The binder covers a varied surface on a Mut/NUDIX family protein: an acidic helix, a loop carrying leucine and phenylalanine, a patch of alanine, proline and asparagine, and a histidine flanked by arginines. It reaches them with two helices and a mostly acidic C-terminal tail. All structures and effects on binding described here are computed, not measured.

Target sequence: MTVPIFGDKIDDQHYTARYGVYAVIPNSAKTEIILVQAPNGAWFLPGGEIETGESQLQALERELVEELGFSANIGYYYGQADEYFYSRHRDTYYYNPAYLYEVTSFQAISKPLEDFNHLAWFPIGDAIAVLKRGSHRWGVEEWQKKHH

Starting binder sequence: MKGLTPEELAAKRKENLVRVNKRFETMLGEAIAKGAPQKELERILRKGASRAEYIMFADPDELDYF

Folding the sequences together gives this model.
Amino acid sequence: MTVPIFGDKIDDQHYTARYGVYAVIPNSAKTEIILVQAPNGAWFLPGGEIETGESQLQALERELVEELGFSANIGYYYGQADEYFYSRHRDTYYYNPAYLYEVTSFQAISKPLEDFNHLAWFPIGDAIAVLKRGSHRWGVEEWQKKHH
Amino acid sequence: MKGLTPEELAAKRKENLVRVNKRFETMLGEAIAKGAPQKELERILRKGASRAEYIMFADPDELDYF
Repeated sequence: MTVPIFGDKIDDQHYTARYGVYAVIPNSAKTEIILVQAPNGAWFLPGGEIETGESQLQALERELVEELGFSANIGYYYGQADEYFYSRHRDTYYYNPAYLYEVTSFQAISKPLEDFNHLAWFPIGDAIAVLKRGSHRWGVEEWQKKHH
Repeated sequence: MKGLTPEELAAKRKENLVRVNKRFETMLGEAIAKGAPQKELERILRKGASRAEYIMFADPDELDYF
């Protein structure tokens, strides 16, 4: 029941907290999941920062429309996984709890509002191999355990 | 971006920046037309700036996204 931790926390370093919510979204056959490639080429689970005043579910629903154009039924909650990292371009150390959810079904209701990302479906093992963040890999592995 | 020369990376970043700025300009214009509250307009502007910063300055091996 402990929160898994990813990245190397530096002792005595101030970390800025940034809370994120992310989804594992399988296809109907449950053989692939959709990932988002940022413009710099890195692959992430769909999701993002929880903004002031939002619940986790509100933030996730918003991010899925923005990144994918999906209206989604958010289901199982896998839990929290923490990530510690340094952002070179922001010159900031982040503590980034990730709250990981399964999407049980979805409907494409529009084109993504953020149309500059690349979207692709990955077989589960390939998704784990390409995901940039350990906390995101953890979410996919928890999905895998639940559905194996 | 992976496997690109510095010149190819710079060109891709410029292209992506134009696309992102155009998209957020469109989103802002639509929000204004619908009478969105000031808080929503500020959110759109802030998000657009953050995306542009990421495109121009974030390396592919960074964990930071947004």

The binder's first helix lies against target Leu113 and Phe116. Its second runs from target Glu63 and Glu66 toward His89, and its tail reaches target Arg18, Phe85 and Arg133. Each variant is built on the incumbent, the best design so far, and compared with it.

The first variant combines R43I and Y65F and is predicted to weaken binding. In the starting binder, Arg43 on the second helix forms salt bridges with target Glu51 and Glu66, while Tyr65 in the tail hydrogen-bonds to target Asn117. Both substitutions remove polar groups, so either could be responsible. The variant cannot be placed reliably, and the starting design remains the incumbent.

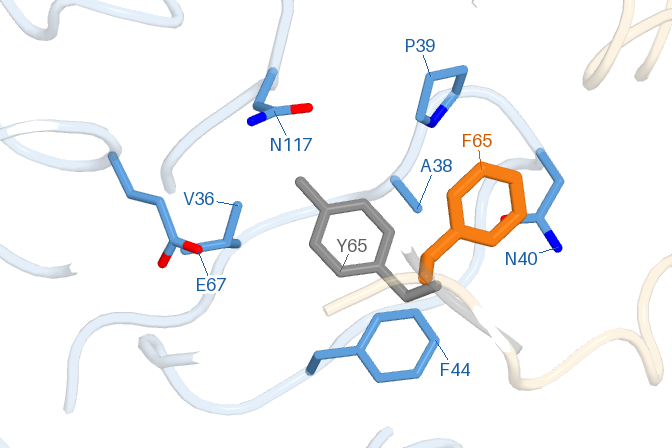
Y65F near target Ala38, Phe44 and Asn117, with the old side chain in gray, the new one in orange and target residues in blue. Each close-up shows one of several predicted models, with close polar atoms joined by dashes; some don't hold up in repeat predictions, and the text doesn't count them.

With V20F and F57D, the design is predicted to bind more weakly. Binder Val20 rests on target Phe116, and binder Phe57 on target His89. A ring at position 20 might crowd the first contact, and aspartate offers little surface for the second, but there is no dependable model of this complex to check either idea.

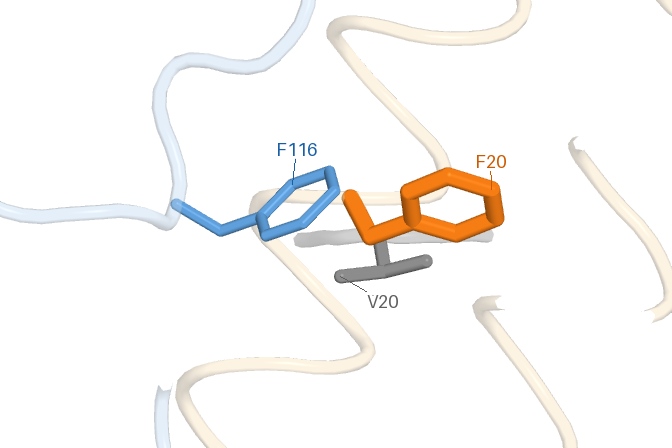
V20F beside target Phe116.

M27Y with E53Q leaves predicted binding about the same. Binder Met27 only grazes target Leu113, whereas tyrosine packs against it. At binder position 53, glutamine trades packing on target His89 for a hydrogen bond to its backbone. The new contacts bring no net advantage, and neither substitution is kept.

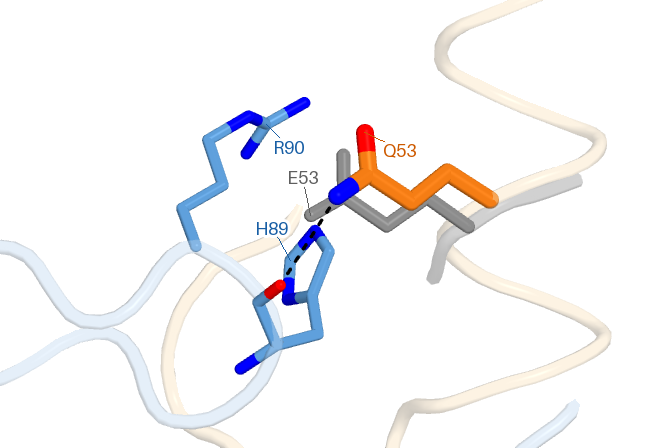
E53Q beside target His89 and Arg90.

The tail substitutions E62Q and Y65D also make little difference to predicted binding. Binder Gln62 still hydrogen-bonds to target His89 but no longer packs on Arg88. Binder Asp65 gives up the tyrosine's contacts with target Ala38 and Asn117 for salt bridges to Arg18 and Arg133 and a hydrogen bond to Tyr22. Binder Phe66 picks up the vacated contacts, which may compensate. The incumbent stays.

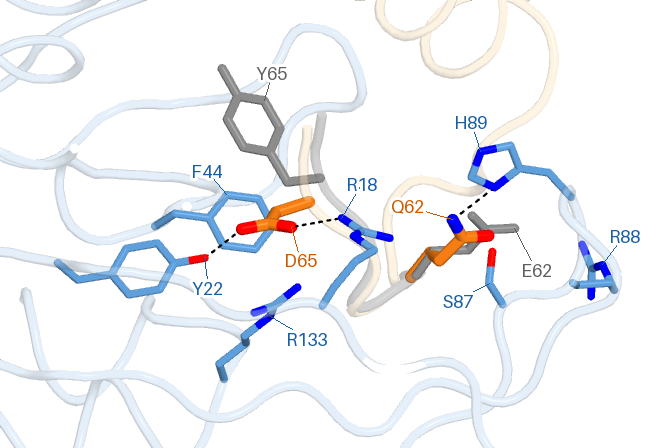
Y65D and E62Q among target Arg18, Tyr22, Phe44, His89 and Arg133.

R19K and R23S, both on the first helix, are predicted to strengthen binding greatly. Binder Lys19 lies on target Phe116 as the arginine did. Where binder Arg23 packed along target Leu113 and Asp115 and bonded to the Leu113 backbone, serine bonds to the Asp115 backbone and touches Phe116. Binder Phe24 and Met27 gain packing on target Glu114 and Leu113 respectively, although a salt bridge to target Glu51 and a hydrogen bond to Asn40 are lost elsewhere. The smaller side chain may let the helix settle against the loop, but the two effects are not separated. This variant becomes the incumbent.

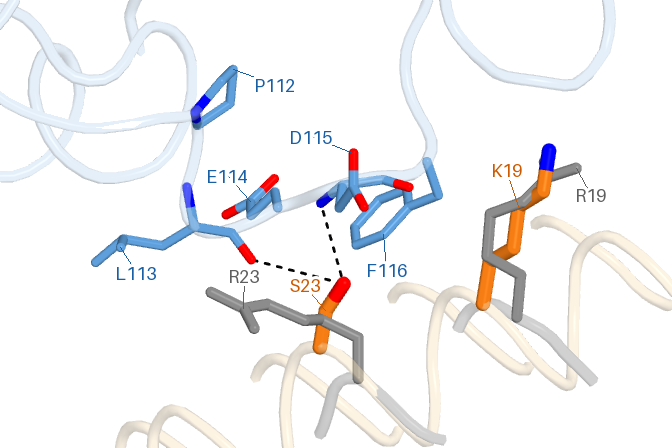
R23S and R19K along the target loop from Pro112 to Phe116.

A variant carrying V20G and M27F is predicted to bind much more weakly and is set aside. Glycine removes the binder side chain that meets target Phe116 and tends to destabilize helices, while phenylalanine puts a rigid ring where flexible methionine meets target Leu113. The glycine is a plausible cause, though the variant's position on the target is uncertain.

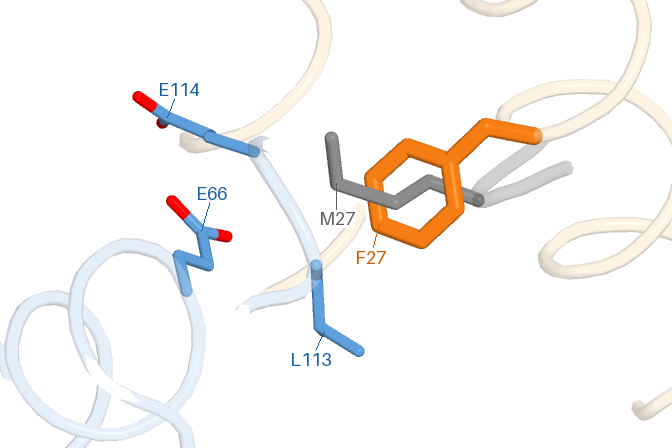
M27F near target Glu66, Leu113 and Glu114, with the variant superimposed on the incumbent's pose.

Together, E30L and Y54F are predicted to strengthen binding. Binder position 30 makes no lasting target contact with either side chain. Binder Phe54 keeps the tyrosine's packing on target Ala38, Asn40 and His89 and adds Pro39, suggesting that a plain aromatic ring suits this partly nonpolar patch. The backbone of binder Asp59 also regains its hydrogen bond to target Asn40. Leucine could contribute indirectly through the binder's fold, and both substitutions pass into the new incumbent.

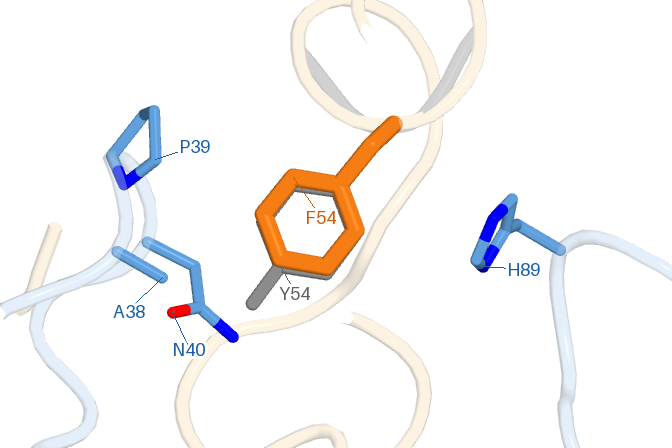
Y54F against target Ala38, Pro39, Asn40 and His89.

Pairing R51G with F54Y is predicted to weaken binding. Binder Arg51 forms a salt bridge with target Glu114 and leans on Phe116, and glycine does neither. The restored binder Tyr54 hydrogen-bonds to target Asn40 but loses Pro39. That bond apparently cannot offset the losses, so the incumbent is unchanged.

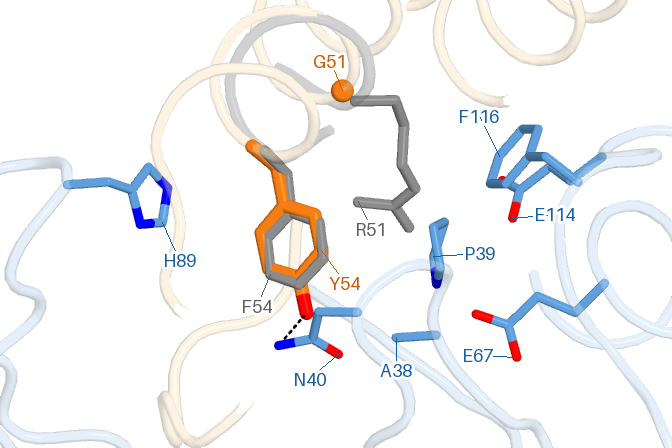
F54Y and R51G with target Pro39, Asn40, His89, Glu114 and Phe116.

F54I and A58V give a design predicted to bind far more weakly. Binder Ile54 only brushes target Asn40 and Arg90, in place of the ring's broad packing. Binder Val58, though larger than alanine, hardly meets target His89, and binder Glu62 loses contacts with that histidine too. Side chains that branch close to the backbone may fit poorly here, and neither is retained.

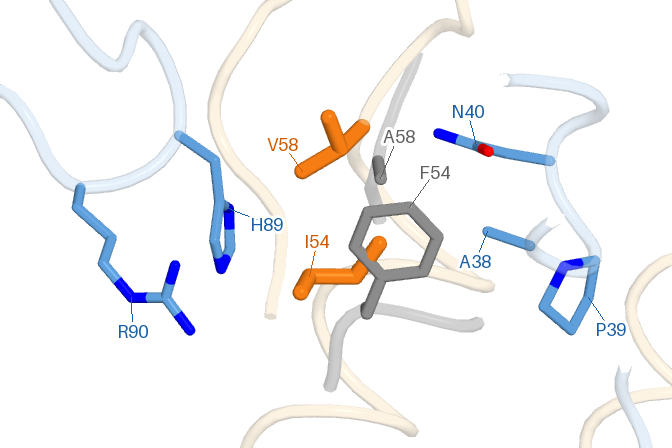
F54I and A58V near target Pro39, Asn40, His89 and Arg90.

Predicted binding is essentially unchanged by E53R and D64E. Binder Arg53 replaces a salt bridge to target Arg90 with a close approach of like charges, but adds packing there and a hydrogen bond to the His89 backbone. Binder Glu64 preserves the aspartate's salt bridges with target Arg18 and Arg90 while losing its hydrogen bond to Ser87. Gains and losses may cancel, and the incumbent stands.

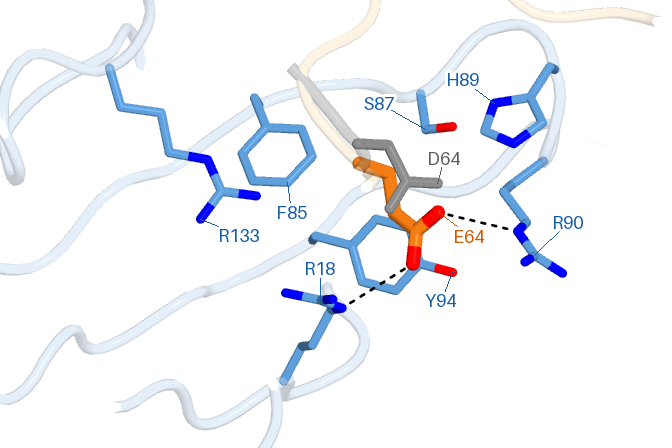
D64E among target Arg18, Phe85, Ser87, His89 and Arg90.

S23V with E62D is predicted to weaken binding sharply. Binder Val23 still touches target Phe116 but lacks the hydroxyl with which Ser23, in the incumbent, bonds to the backbone of target Leu113 and Asp115. The neighboring packing by binder Phe24 and Met27 diminishes as well. Binder Asp62, shorter than glutamate, loses hydrogen bonds to target Ser87 and the His89 backbone. Either disruption could account for the result, and both substitutions are dropped.

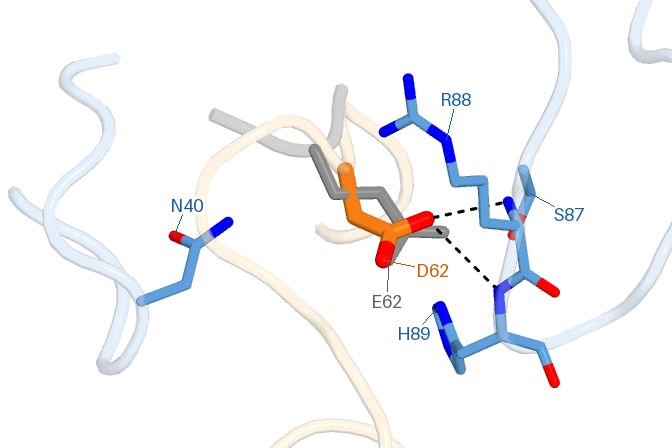
E62D beside target Asn40, Ser87, Arg88 and His89.

The variant with R43K and D59N is predicted to bind much more weakly. In the incumbent, which is retained, binder Arg43 pairs with target Glu66 and binder Asp59 with target Arg88. Lysine keeps the charge but not arginine's broad hydrogen-bonding group, and asparagine cannot form a salt bridge. No trustworthy arrangement emerges to show which matters more.

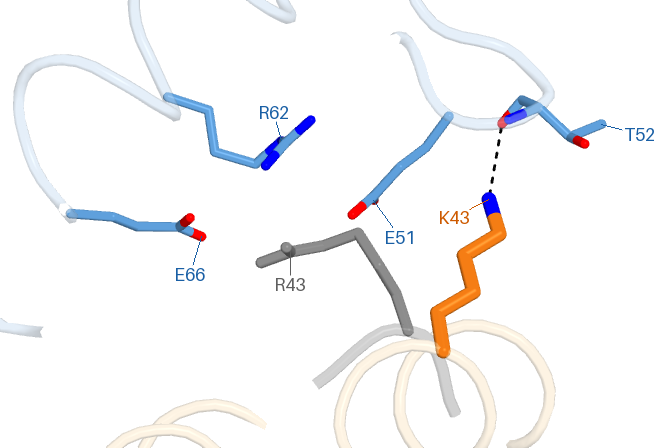
R43K near target Glu51, Thr52, Arg62 and Glu66.

V20L and M27W have no clear effect on predicted binding. Binder Leu20 keeps the contact with target Phe116, and binder Trp27 adds target Glu114 to methionine's contacts with Glu66 and Leu113. Binder Lys19, however, leaves target Phe116. The first helix seems to accommodate this extra bulk without profiting from it, and the pair is not carried forward.

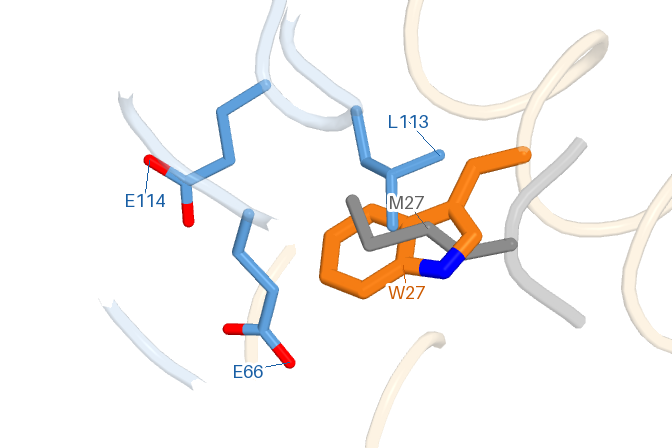
M27W against target Glu66, Leu113 and Glu114.

With V20A and L63E, the binder is predicted to bind more tightly. Its Ala20 still reaches target Phe116. Its Glu63 keeps leucine's packing on target Phe85 and Lys132 and the backbone-mediated bond to Arg133, but stops packing on that arginine and lies near the like-charged target Glu83. Elsewhere, binder Met1 meets target Asn40, and binder Lys39 bonds to the backbone of target Thr52. The nearby basic residues may favor glutamate, though the contacts do not clearly explain the gain. Both substitutions join the incumbent.

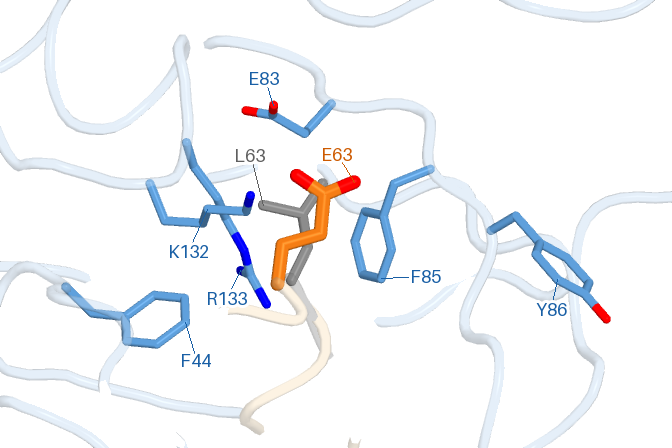
L63E among target Glu83, Phe85, Lys132 and Arg133.

R43F and P60L are predicted to weaken binding severely and are not adopted. Phenylalanine at binder position 43 cannot replace the salt bridge to target Glu66. Binder Pro60 scarcely contacts target Asn40, but its rigidity may help shape the tail. Both explanations are tentative, because the variant has no well-defined placement.

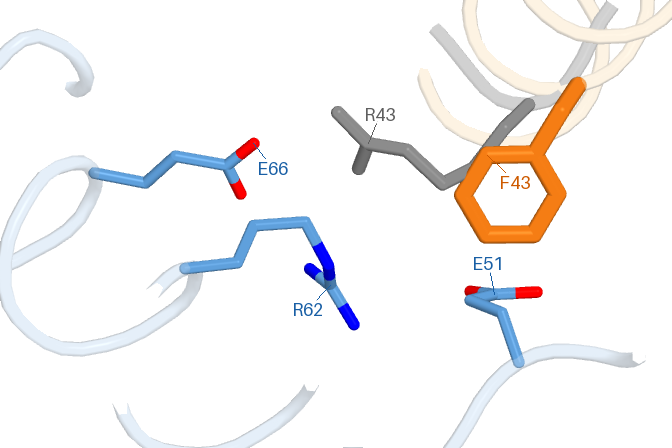
R43F near target Glu51, Arg62 and Glu66, with the variant superimposed on the incumbent's pose.

After F57Y and D61N, predicted binding stays about level. Either ring at binder position 57 merely skims target His89. Binder Asp61 has a salt bridge to target Lys132 and uses its backbone to bond to Asn40 and Lys132, whereas asparagine keeps only a marginal contact with the lysine. These interactions may be worth little, as is common for exposed polar contacts. The incumbent is kept.

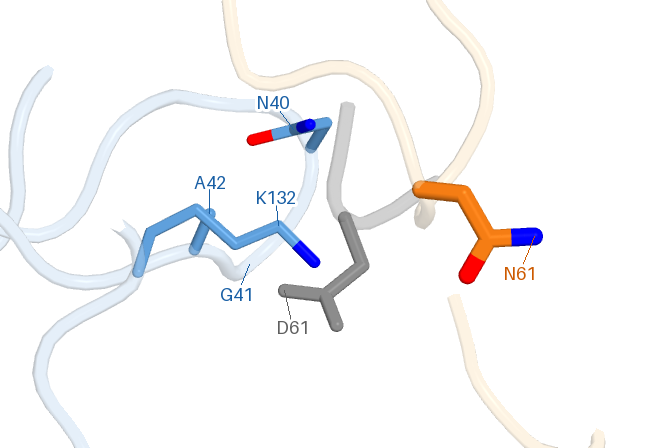
D61N near target Asn40 and Lys132.

Combining R43K with R51E yields a variant predicted to bind far more weakly. Binder Lys43 loses the salt bridge to target Glu66 and makes only glancing contact with Glu51 and Thr52. On the binder, the new Glu51 still lies against target Phe116 but cannot pair with target Glu114. The second helix thus loses charge pairing at both positions, a likely cause of the decline, and the variant is discarded.

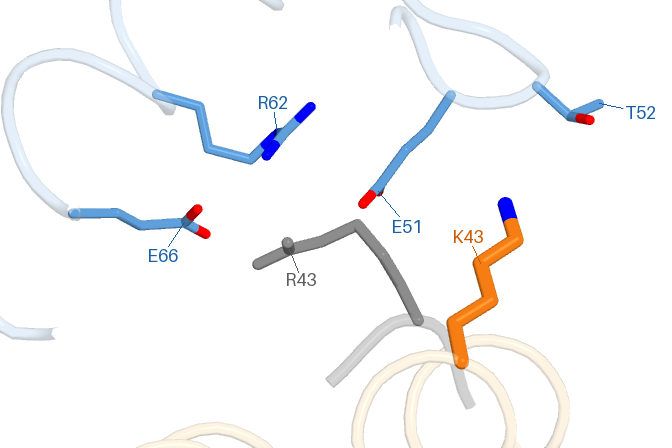
R43K with target Glu51, Thr52, Arg62 and Glu66.

The best design overall carries R19K, V20A, R23S, E30L, Y54F and L63E. It is predicted to bind much more tightly than the starting design, and its interface is modelled with confidence.

Final binder sequence: MKGLTPEELAAKRKENLVKANKSFETMLGLAIAKGAPQKELERILRKGASRAEFIMFADPDEEDYF

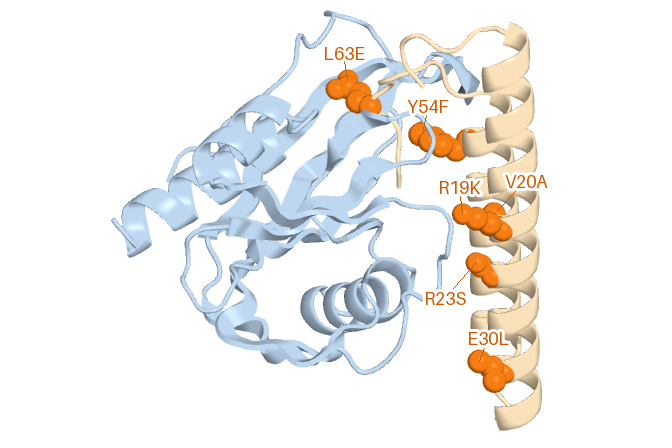
The final complex, with the target in pale blue, the binder in pale orange and side chains that differ from the start as orange spheres.

The predictions favor a binder that matches each part of this surface, although paired substitutions leave individual preferences as inferences. On the first helix, they favor a small hydrogen-bonding serine at position 23 against the backbone of target Leu113 and Asp115, surrounded by nonpolar packing from binder positions 20, 24 and 27. Alanine, valine and leucine all appear acceptable at 20, whereas variants with glycine or phenylalanine there fare worse.

On the second helix, the favored designs keep Arg43, Lys47 and Arg51 facing the acidic group of target Glu63, Glu66 and Glu114. Position 47 is untested, but every variant replacing either arginine is predicted to bind more weakly, even with lysine at 43. Binder position 54 appears best served by phenylalanine, spanning target Pro39 and His89, with a small alanine nearby at 58.

In the tail, the predictions favor acidic and polar side chains toward target Arg18, Arg88, His89 and Arg90, notably binder Asp59, Glu62 and an acid at 64, with some latitude at 61 and 65 and for glutamine at 62. They argue against removing the second helix's positive charges, putting glycine in the helical contact faces, or using isoleucine at 54 or valine at 23 or 58.